# A nanobody interface with a Mesorhizobium DUF982 domain-containing protein

A phenylalanine set among aliphatic side chains marked the helical part of the site on the target, a DUF982 domain-containing protein from Mesorhizobium. All structures and outcomes described here were computed, and none was measured.

Target sequence: MILSDFEFLAPENLALCQRVFDQVCADADIDRASIEAEQIAAAVLNVFQLLPGATETELLASIRDRRDASHKRTG

Starting nanobody sequence: EVQLVESGGGLVQPGRSLTLSCAASGFTFRIDIMGWYRQAPGKQRELVAAINNGGTYYADSVKGRFTISRDNAKNSIYLQMNSLRPEDTALYYCAAIGFGSLEAYWGQGTQVTVSS

Backbone model:
Amino acid sequence: MILSDFEFLAPENLALCQRVFDQVCADADIDRASIEAEQIAAAVLNVFQLLPGATETELLASIRDRRDASHKRTG
Amino acid sequence: EVQLVESGGGLVQPGRSLTLSCAASGFTFRIDIMGWYRQAPGKQRELVAAINNGGTYYADSVKGRFTISRDNAKNSIYLQMNSLRPEDTALYYCAAIGFGSLEAYWGQGTQVTVSS
């Protein structure tokens, strides 16, 4: 992955991504040291890069939608 | 205990060079990115340069003048700052970022002052 694609590294963007990650983990009672948390962290970064102007609420909604779709397929 | 120790700051005249160093130790998770940020009085902290296994990044204001490098064996990074300008005056922070839980660790900073 090329660093030129990492706009989240700006301090305000990093903090925003961290807040979204923390909220998703808290809502789902996910341990931050778990593999599931690593997958969530990767998803937050990927969505942020696809939607660089997104608000915290928009990012959170997008992560929630992706998690809902993934769980429905694993029934 | 995780520590990031910066060094190499100082007072220099415009047009001169400095090299900053940062050593990371004591972390229990993979560091995916290391970087240099800076904060001038009255301004917000800004990203200056970053490095990972795949490449480097530079803010537009420092491209061509600053070079980041990494010694993976020592978990250390360096910032070679050439052609320094008064607007480069700031407290420079080392940062280490892990993707596993979006953790970021910050050093205490090293002051760079560019003035006649």
């Amino acid at each position: 992955m090329i660093l030129s694609d990492f706009e989240f590294l700006a301090p305000e963007n990093l903090a925003l991504c961290q807040r979204v990650f923390d909220q998703v983990c808290a809502d789902a009672d996910i341990d931050r040291a778990s593999i599931e948390a690593e997958q969530i962290a990767a998803a937050v970064l990927n969505v942020f890069q696809l939607l660089p102007g997104a608000t915290e609420t928009e990012l959170l909604a997008s992560i929630r939608d992706r998690r809902d779709a993934s769980h429905k397929r694993t029934g | 205990e995780v520590q990031l120790v910066e060094s190499g700051g100082g007072l220099v005249q415009p047009g001169r060079s400095l090299t900053l160093s940062c050593a990371a130790s004591g972390f229990t998770f993979r560091i995916d990115i290391m970087g240099w940020y800076r904060q001038a009085p009255g301004k917000q902290r800004e990203l200056v340069a970053a490095i990972n296994n795949g490449g480097t990044y530079y803010a537009d204001s420092v491209k061509g003048r600053f070079t980041i490098s990494r010694d993976n064996a020592k978990n250390s990074i360096y910032l070679q700052m050439n052609s320094l300008r008064p607007e480069d005056t700031a407290l420079y922070y080392c940062a280490a970022i892990g993707f596993g839980s979006l953790e970021a660790y910050w050093g205490q900073g090293t002051q760079v002052t560019v003035s006649s």

Residues were numbered sequentially along each chain, without an antibody numbering scheme. In the starting model, the binder's CDR3 loop met that phenylalanine, target Phe21, and the helices around it. CDR1, CDR2 and the framework lay against the target's N-terminal stretch, from Leu3 to Pro11. Each variant was made by editing the running best binder and was compared with it.

## CDR3 and the rim of CDR2

The first variant had leucine in place of Phe99, a CDR3 residue that rested against target Phe8 and Leu45. Predicted affinity went up, and this became the running best. Leu99 kept the contact with target Phe8 but not with Leu45. A branched aliphatic side chain may have fitted beside the target's ring more easily than a second ring did.

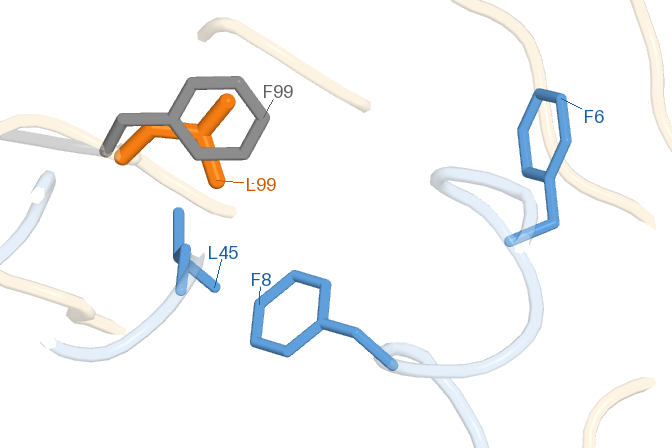
Leucine in place of Phe99, with the old side chain gray, the new one orange, and target Phe6, Phe8 and Leu45 blue. Throughout, dashed lines are the polar contacts of just the one model drawn; the discussion ignores those that don't recur across predictions.

In CDR2, methionine was put in place of Thr56, which grazed target Phe6. Predicted target binding was essentially preserved, and the edit was not kept. Met56 also only brushed that ring, while binder Leu102 gained packing against target Gln18. Position 56 was probably too peripheral for a longer hydrophobic chain to matter.

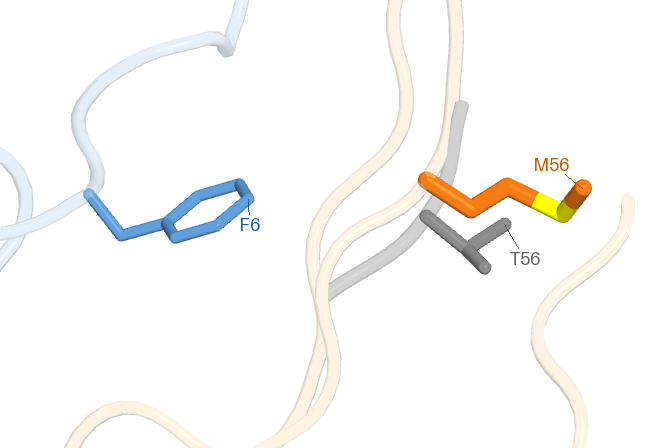
Methionine in place of Thr56, with target Phe6.

Next came methionine in place of Ala104, a CDR3 residue in faint contact with target Leu14 and Gln18. The expected effect was weaker binding, so alanine stayed. Met104 lay against target Leu14, and binder Leu99 reached target Leu45. These added contacts did not explain the loss, though the bulk may have strained the loop.

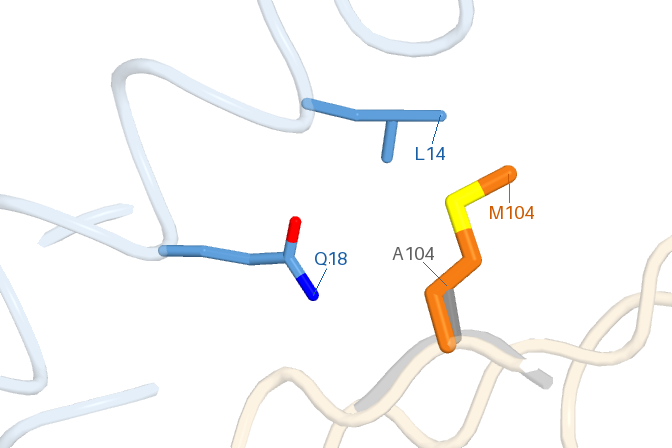
Methionine in place of Ala104, with target Leu14 and Gln18.

Another variant had alanine in place of Leu99, which leaned on target Phe8. In the running best, this edit seemed highly unfavorable to modelled binding. The binder could no longer be placed reliably on the target. A lone methyl group was presumably too short to cover the aromatic surface that leucine had reached.

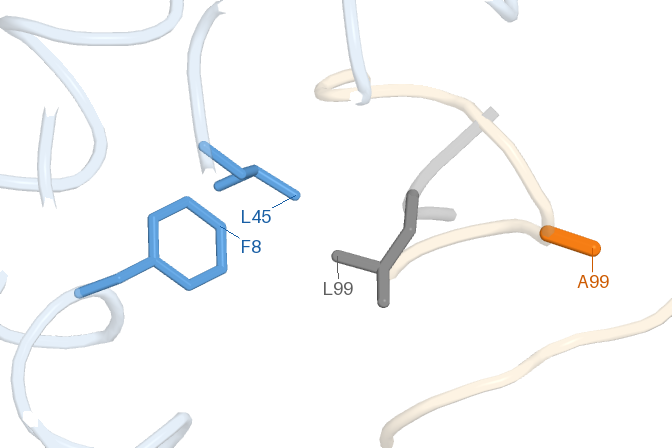
Alanine in place of Leu99, overlaid on the earlier pose, with target Phe8 and Leu45.

Two edits were then combined: lysine in place of Arg30 in CDR1, which skimmed target Glu38, and lysine in place of Tyr57 in CDR2, which lay against target Phe6. Predicted affinity went down. Lys30 had no stable partner, whereas Lys57 still met target Phe6 and hydrogen-bonded to the backbone of target Ser4. Binder Leu99 also gained contact with target Leu45. A flexible, charged chain may have been a poor substitute for tyrosine's ring, but neither edit could be blamed separately.

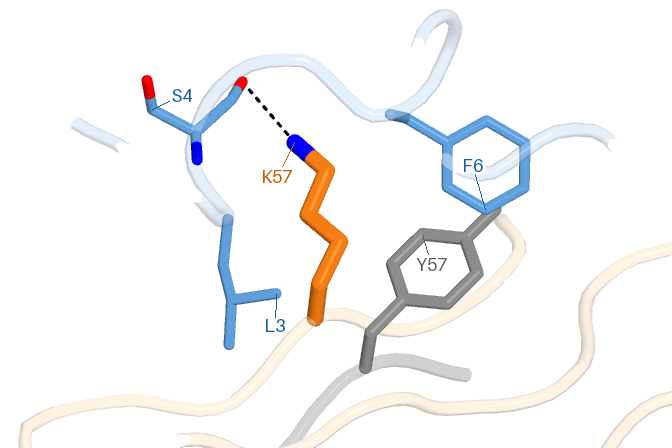
Lysine in place of Tyr57, with target Leu3, Ser4 and Phe6.

## The helical pocket and the N-terminal stretch

Arginine was put in place of Leu102. This CDR3 leucine sat among target Phe8, Cys17, Phe21, Ala41, Val44 and Leu45, with its backbone hydrogen-bonded to target Gln18. Predicted target binding was greatly diminished. No dependable complex emerged, probably because the largely nonpolar pocket could not accommodate a long, charged side chain.

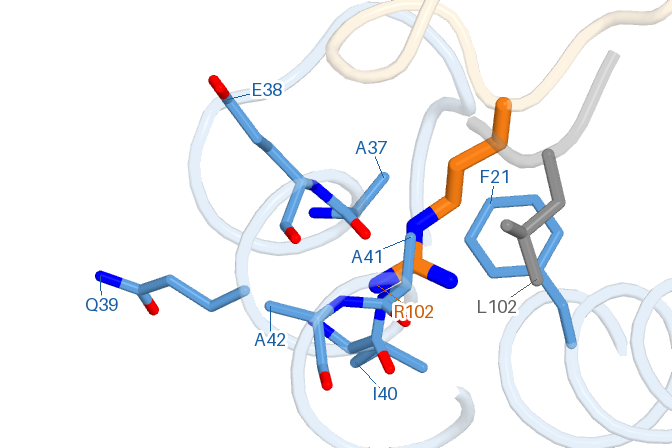
Arginine in place of Leu102, overlaid on the earlier pose, with target Phe21 and Ala37 through Ala42.

The following variant had isoleucine in place of Asn52, a CDR2 residue with no consistent target contact in the running best. Binding was predicted to become neither stronger nor weaker, and asparagine was retained. Ile52 reached target Leu3 and Phe6, which suggested that extra hydrophobic contact with this end of the target was worth little.

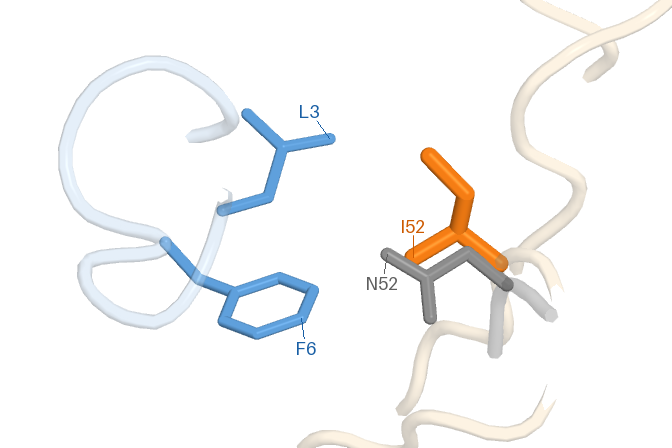
Isoleucine in place of Asn52, with target Leu3 and Phe6.

Tyrosine in place of Thr56, at the fringe of target Phe6, was paired with histidine in place of Leu102, the pocket's occupant. Introduced into the running best, the pair appeared strongly unfavorable to computed binding. The complex had no trustworthy geometry. A polar imidazole in a nonpolar pocket was a plausible cause, although the tyrosine could also have contributed.

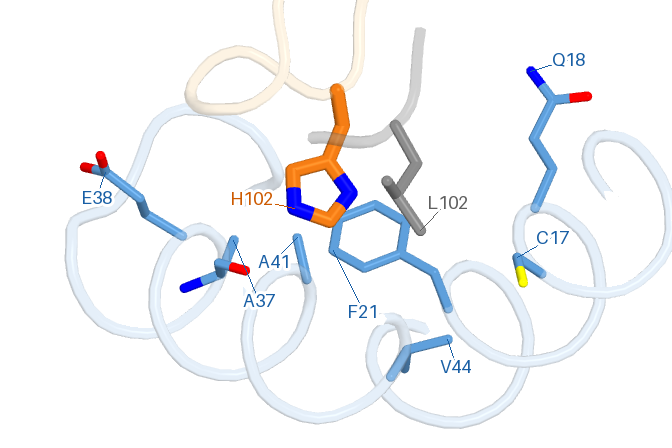
Histidine in place of Leu102, overlaid on the earlier pose, with target residues including Cys17, Phe21, Ala41 and Val44.

Leucine was then tried in place of Ala50, a CDR2 residue that just reached target Leu9. Predicted affinity fell. Leu50 pressed against target Leu3 and Leu9, and binder Leu99 picked up target Leu45. A small residue at position 50 may have left room that the target's N-terminal stretch needed in order to settle.

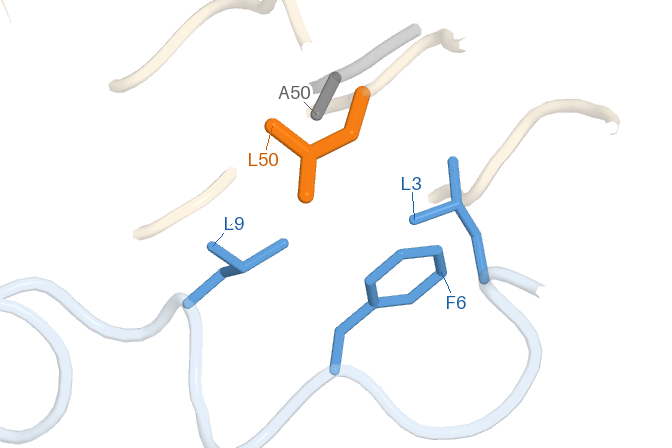
Leucine in place of Ala50, with target Leu3, Phe6 and Leu9.

Another variant carried asparagine in place of Leu102, whose neighbors included target Phe21 and Val44. Modelled target binding was sharply diminished, and no reliable arrangement of the chains was found. Asparagine resembles leucine in outline, so the likely problem was polarity: burying an amide costs hydrogen bonds to water that a nonpolar pocket cannot replace.

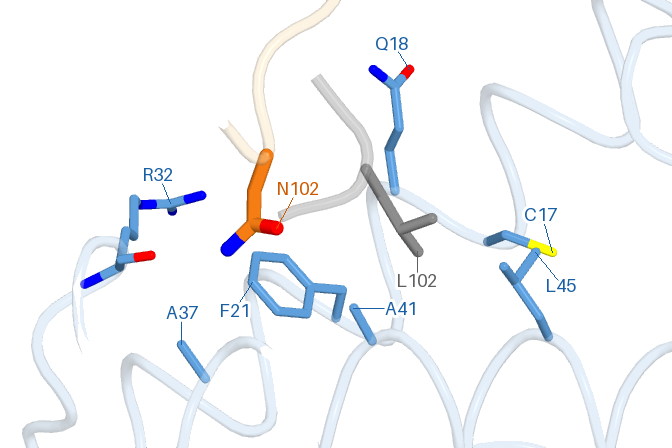
Asparagine in place of Leu102, overlaid on the earlier pose, with target residues including Cys17, Gln18, Phe21 and Leu45.

Arginine was placed at position 99, in place of the leucine that covered target Phe8. The predicted effect was weaker binding. Arg99 only grazed target Ala41, and binder Ser101 lost its contact with target Phe21. Meanwhile, binder Ile33, Asn52 and Ile97 gained contacts with target Phe8, Phe6 and Leu9, respectively. The interface seemed to have shifted around a charge ill suited to this hydrophobic patch.

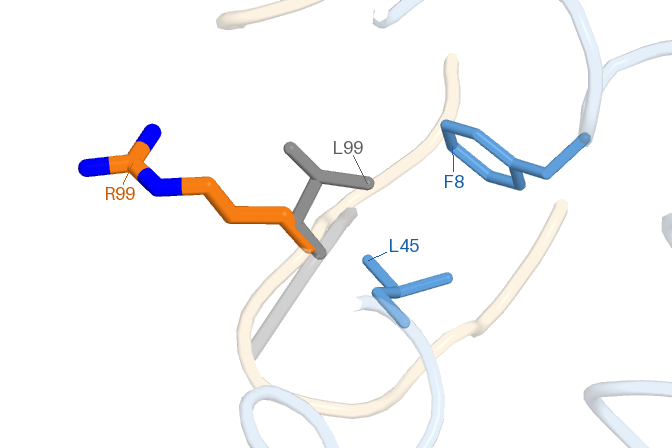
Arginine in place of Leu99, with target Phe8 and Leu45.

The next edit was methionine in place of Ala50, which lightly touched target Leu9. In the running best, it seemed very unfavorable to predicted binding. The binder's position became uncertain, so no new contacts could be assigned. Together with the leucine variant, this suggested too little space for even a flexible large side chain.

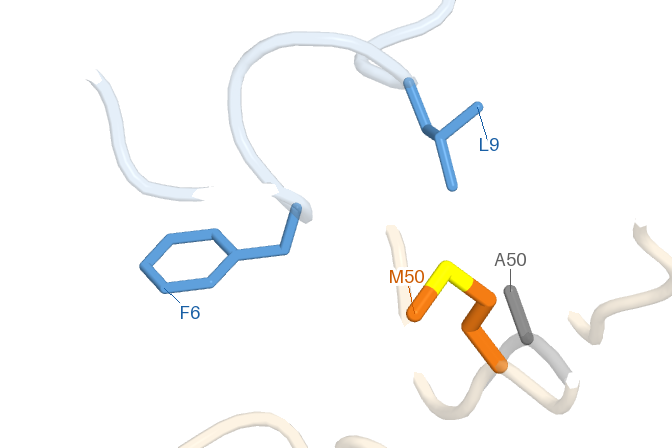
Methionine in place of Ala50, with target Phe6 and Leu9.

Tyrosine was tested in place of Leu99, the partner of target Phe8. Predicted affinity dropped steeply. Tyr99 lay against target Leu45 instead. As with arginine, binder Ser101 lost target Phe21, while binder Asn52 and Ile97 gained target Phe6 and Leu9. Since phenylalanine had also ranked below leucine, a ring may have been awkward here, with the hydroxyl adding length and polarity.

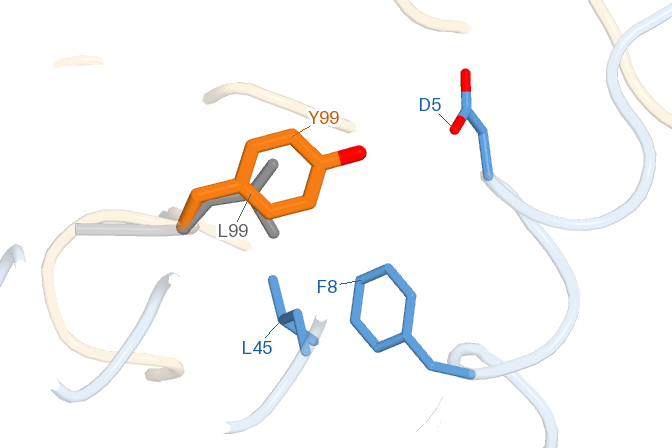
Tyrosine in place of Leu99, with target Asp5, Phe8 and Leu45.

Lysine was then put in place of Leu102, which filled the space beside target Cys17, Phe21 and Ala41. Computed target binding was severely diminished, with no credible bound structure. Lysine's hydrocarbon stem apparently could not offset the cost of burying its charge, in line with the other polar residues tried here.

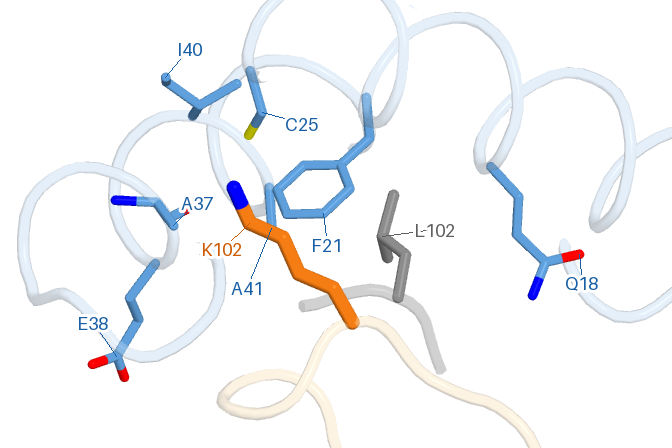
Lysine in place of Leu102, overlaid on the earlier pose, with target residues including Gln18, Phe21, Glu38 and Ala41.

## The CDR3 turn and the CDR2 flank

One variant combined serine in place of Gly100, which skirted target Ala37, Glu38 and Ala41, with isoleucine in place of Leu102 in the pocket. The expected effect was stronger binding, and both edits entered the running best. Ser100 rested against target Glu38. Ile102 kept the backbone hydrogen bond and most of the pocket contacts, losing target Phe8 and adding packing against target Gln18. Serine may have steadied the loop while isoleucine preserved the hydrophobic fit, but this variant alone could not divide the credit.

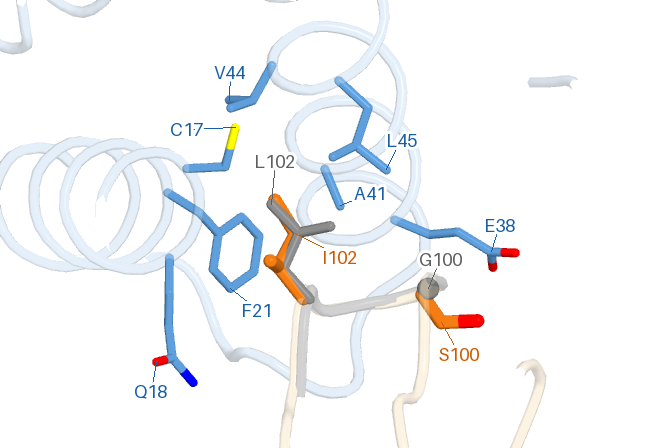
Serine in place of Gly100 and isoleucine in place of Leu102, with target residues including Gln18, Phe21, Glu38 and Leu45.

Isoleucine in place of Asn52, which still lacked a stable target partner, was tried again. In the new running best, it seemed strongly unfavorable to modelled binding, and the chains could not be placed together with confidence. The contacts did not explain why a formerly neutral edit had become costly.

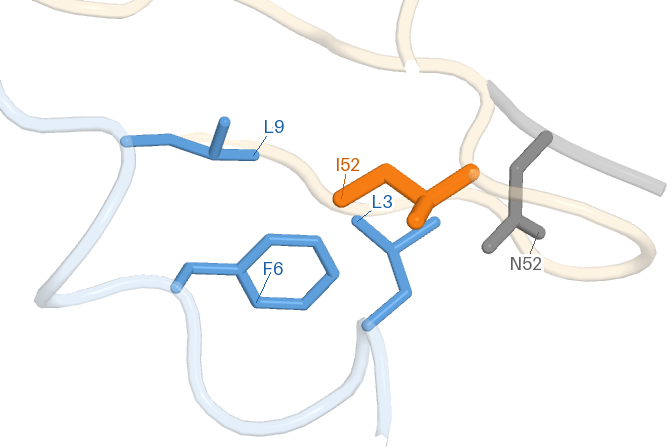
Isoleucine in place of Asn52, overlaid on the earlier pose, with target Leu3, Phe6 and Leu9.

Isoleucine in place of Thr56, which brushed target Phe6, came together with glutamine in place of Ser101, which lay on target Phe21 and hydrogen-bonded through its backbone to target Arg32. Predicted affinity stayed about level, and neither edit was kept. Ile56 made no lasting contact. Gln101 retained serine's interactions, packed against target Arg32 and added a hydrogen bond to that residue's backbone. The cost of ordering and desolvating glutamine may have offset these gains, or the two edits may have cancelled.

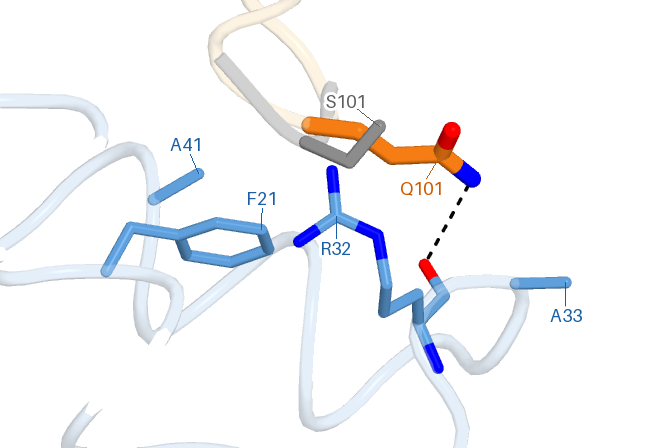
Glutamine in place of Ser101, with target Phe21, Arg32, Ala33 and Ala41.

Leucine was restored in place of Ile102, which contacted target Cys17, Gln18, Phe21, Ala41, Val44 and Leu45. Predicted target binding was roughly preserved, so isoleucine remained. Leu102 made the same contacts, including the backbone hydrogen bond. The pocket appeared to accept either isomer, which pointed to binder Ser100 as the main source of the earlier gain.

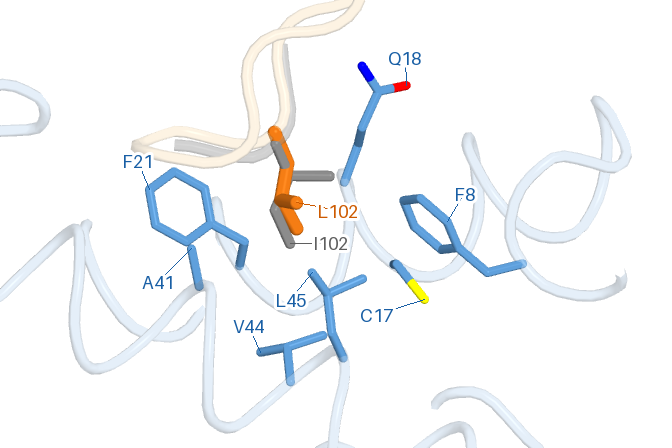
Leucine in place of Ile102, with target residues including Cys17, Gln18, Phe21 and Val44.

Arginine was put in place of Gly98, a CDR3 residue with no persistent target contact. The predicted effect was stronger binding, and the edit was carried forward. Arg98 had no steady partner on the target either, so contacts did not account for the gain. Replacing a flexible glycine may have restricted the loop to a more suitable shape.

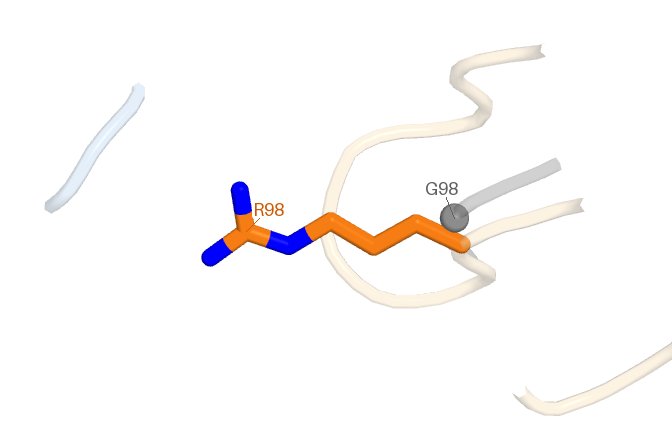
Arginine in place of Gly98, with no target residue near enough to be drawn.

## The interface as a whole

The best design had arginine in place of Gly98, leucine in place of Phe99, serine in place of Gly100 and isoleucine in place of Leu102. Its predicted binding was far better than that of the starting nanobody, and its interface was modelled with moderate confidence.

Final nanobody sequence: EVQLVESGGGLVQPGRSLTLSCAASGFTFRIDIMGWYRQAPGKQRELVAAINNGGTYYADSVKGRFTISRDNAKNSIYLQMNSLRPEDTALYYCAAIRLSSIEAYWGQGTQVTVSS

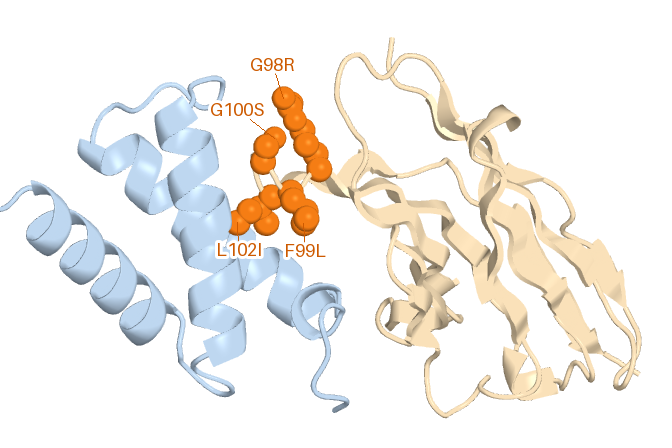
The final complex, with the target pale blue, the binder pale orange, and side chains that differ from the start as orange spheres.

The predictions favored an interface carried by two aliphatic CDR3 residues. Binder position 102 called for leucine or isoleucine in the pocket beside target Phe21, with a backbone hydrogen bond to target Gln18. Position 99 did best with leucine against target Phe8 and Leu45. Around them, the models favored serine at 100 against target Glu38 and, for unclear reasons, arginine at 98, while serine sufficed at 101.

Along the target's N-terminal stretch, the starting residues were enough. Binder Ile33, Leu47 and Ile97 covered target Leu9, binder Tyr37 hydrogen-bonded to that residue's backbone and met target Pro11, and binder Ala50, Asn52 and Tyr57 lay against target Phe6.

The predictions disfavored polar or charged residues at binder position 102, tiny, charged or aromatic residues at 99, and added bulk at 50 or 104. The paired lysines at 30 and 57 were also unfavorable, and isoleucine at 52 was neutral at best. Overall, the models rewarded a well-fitted hydrophobic CDR3 more than extra contacts around it.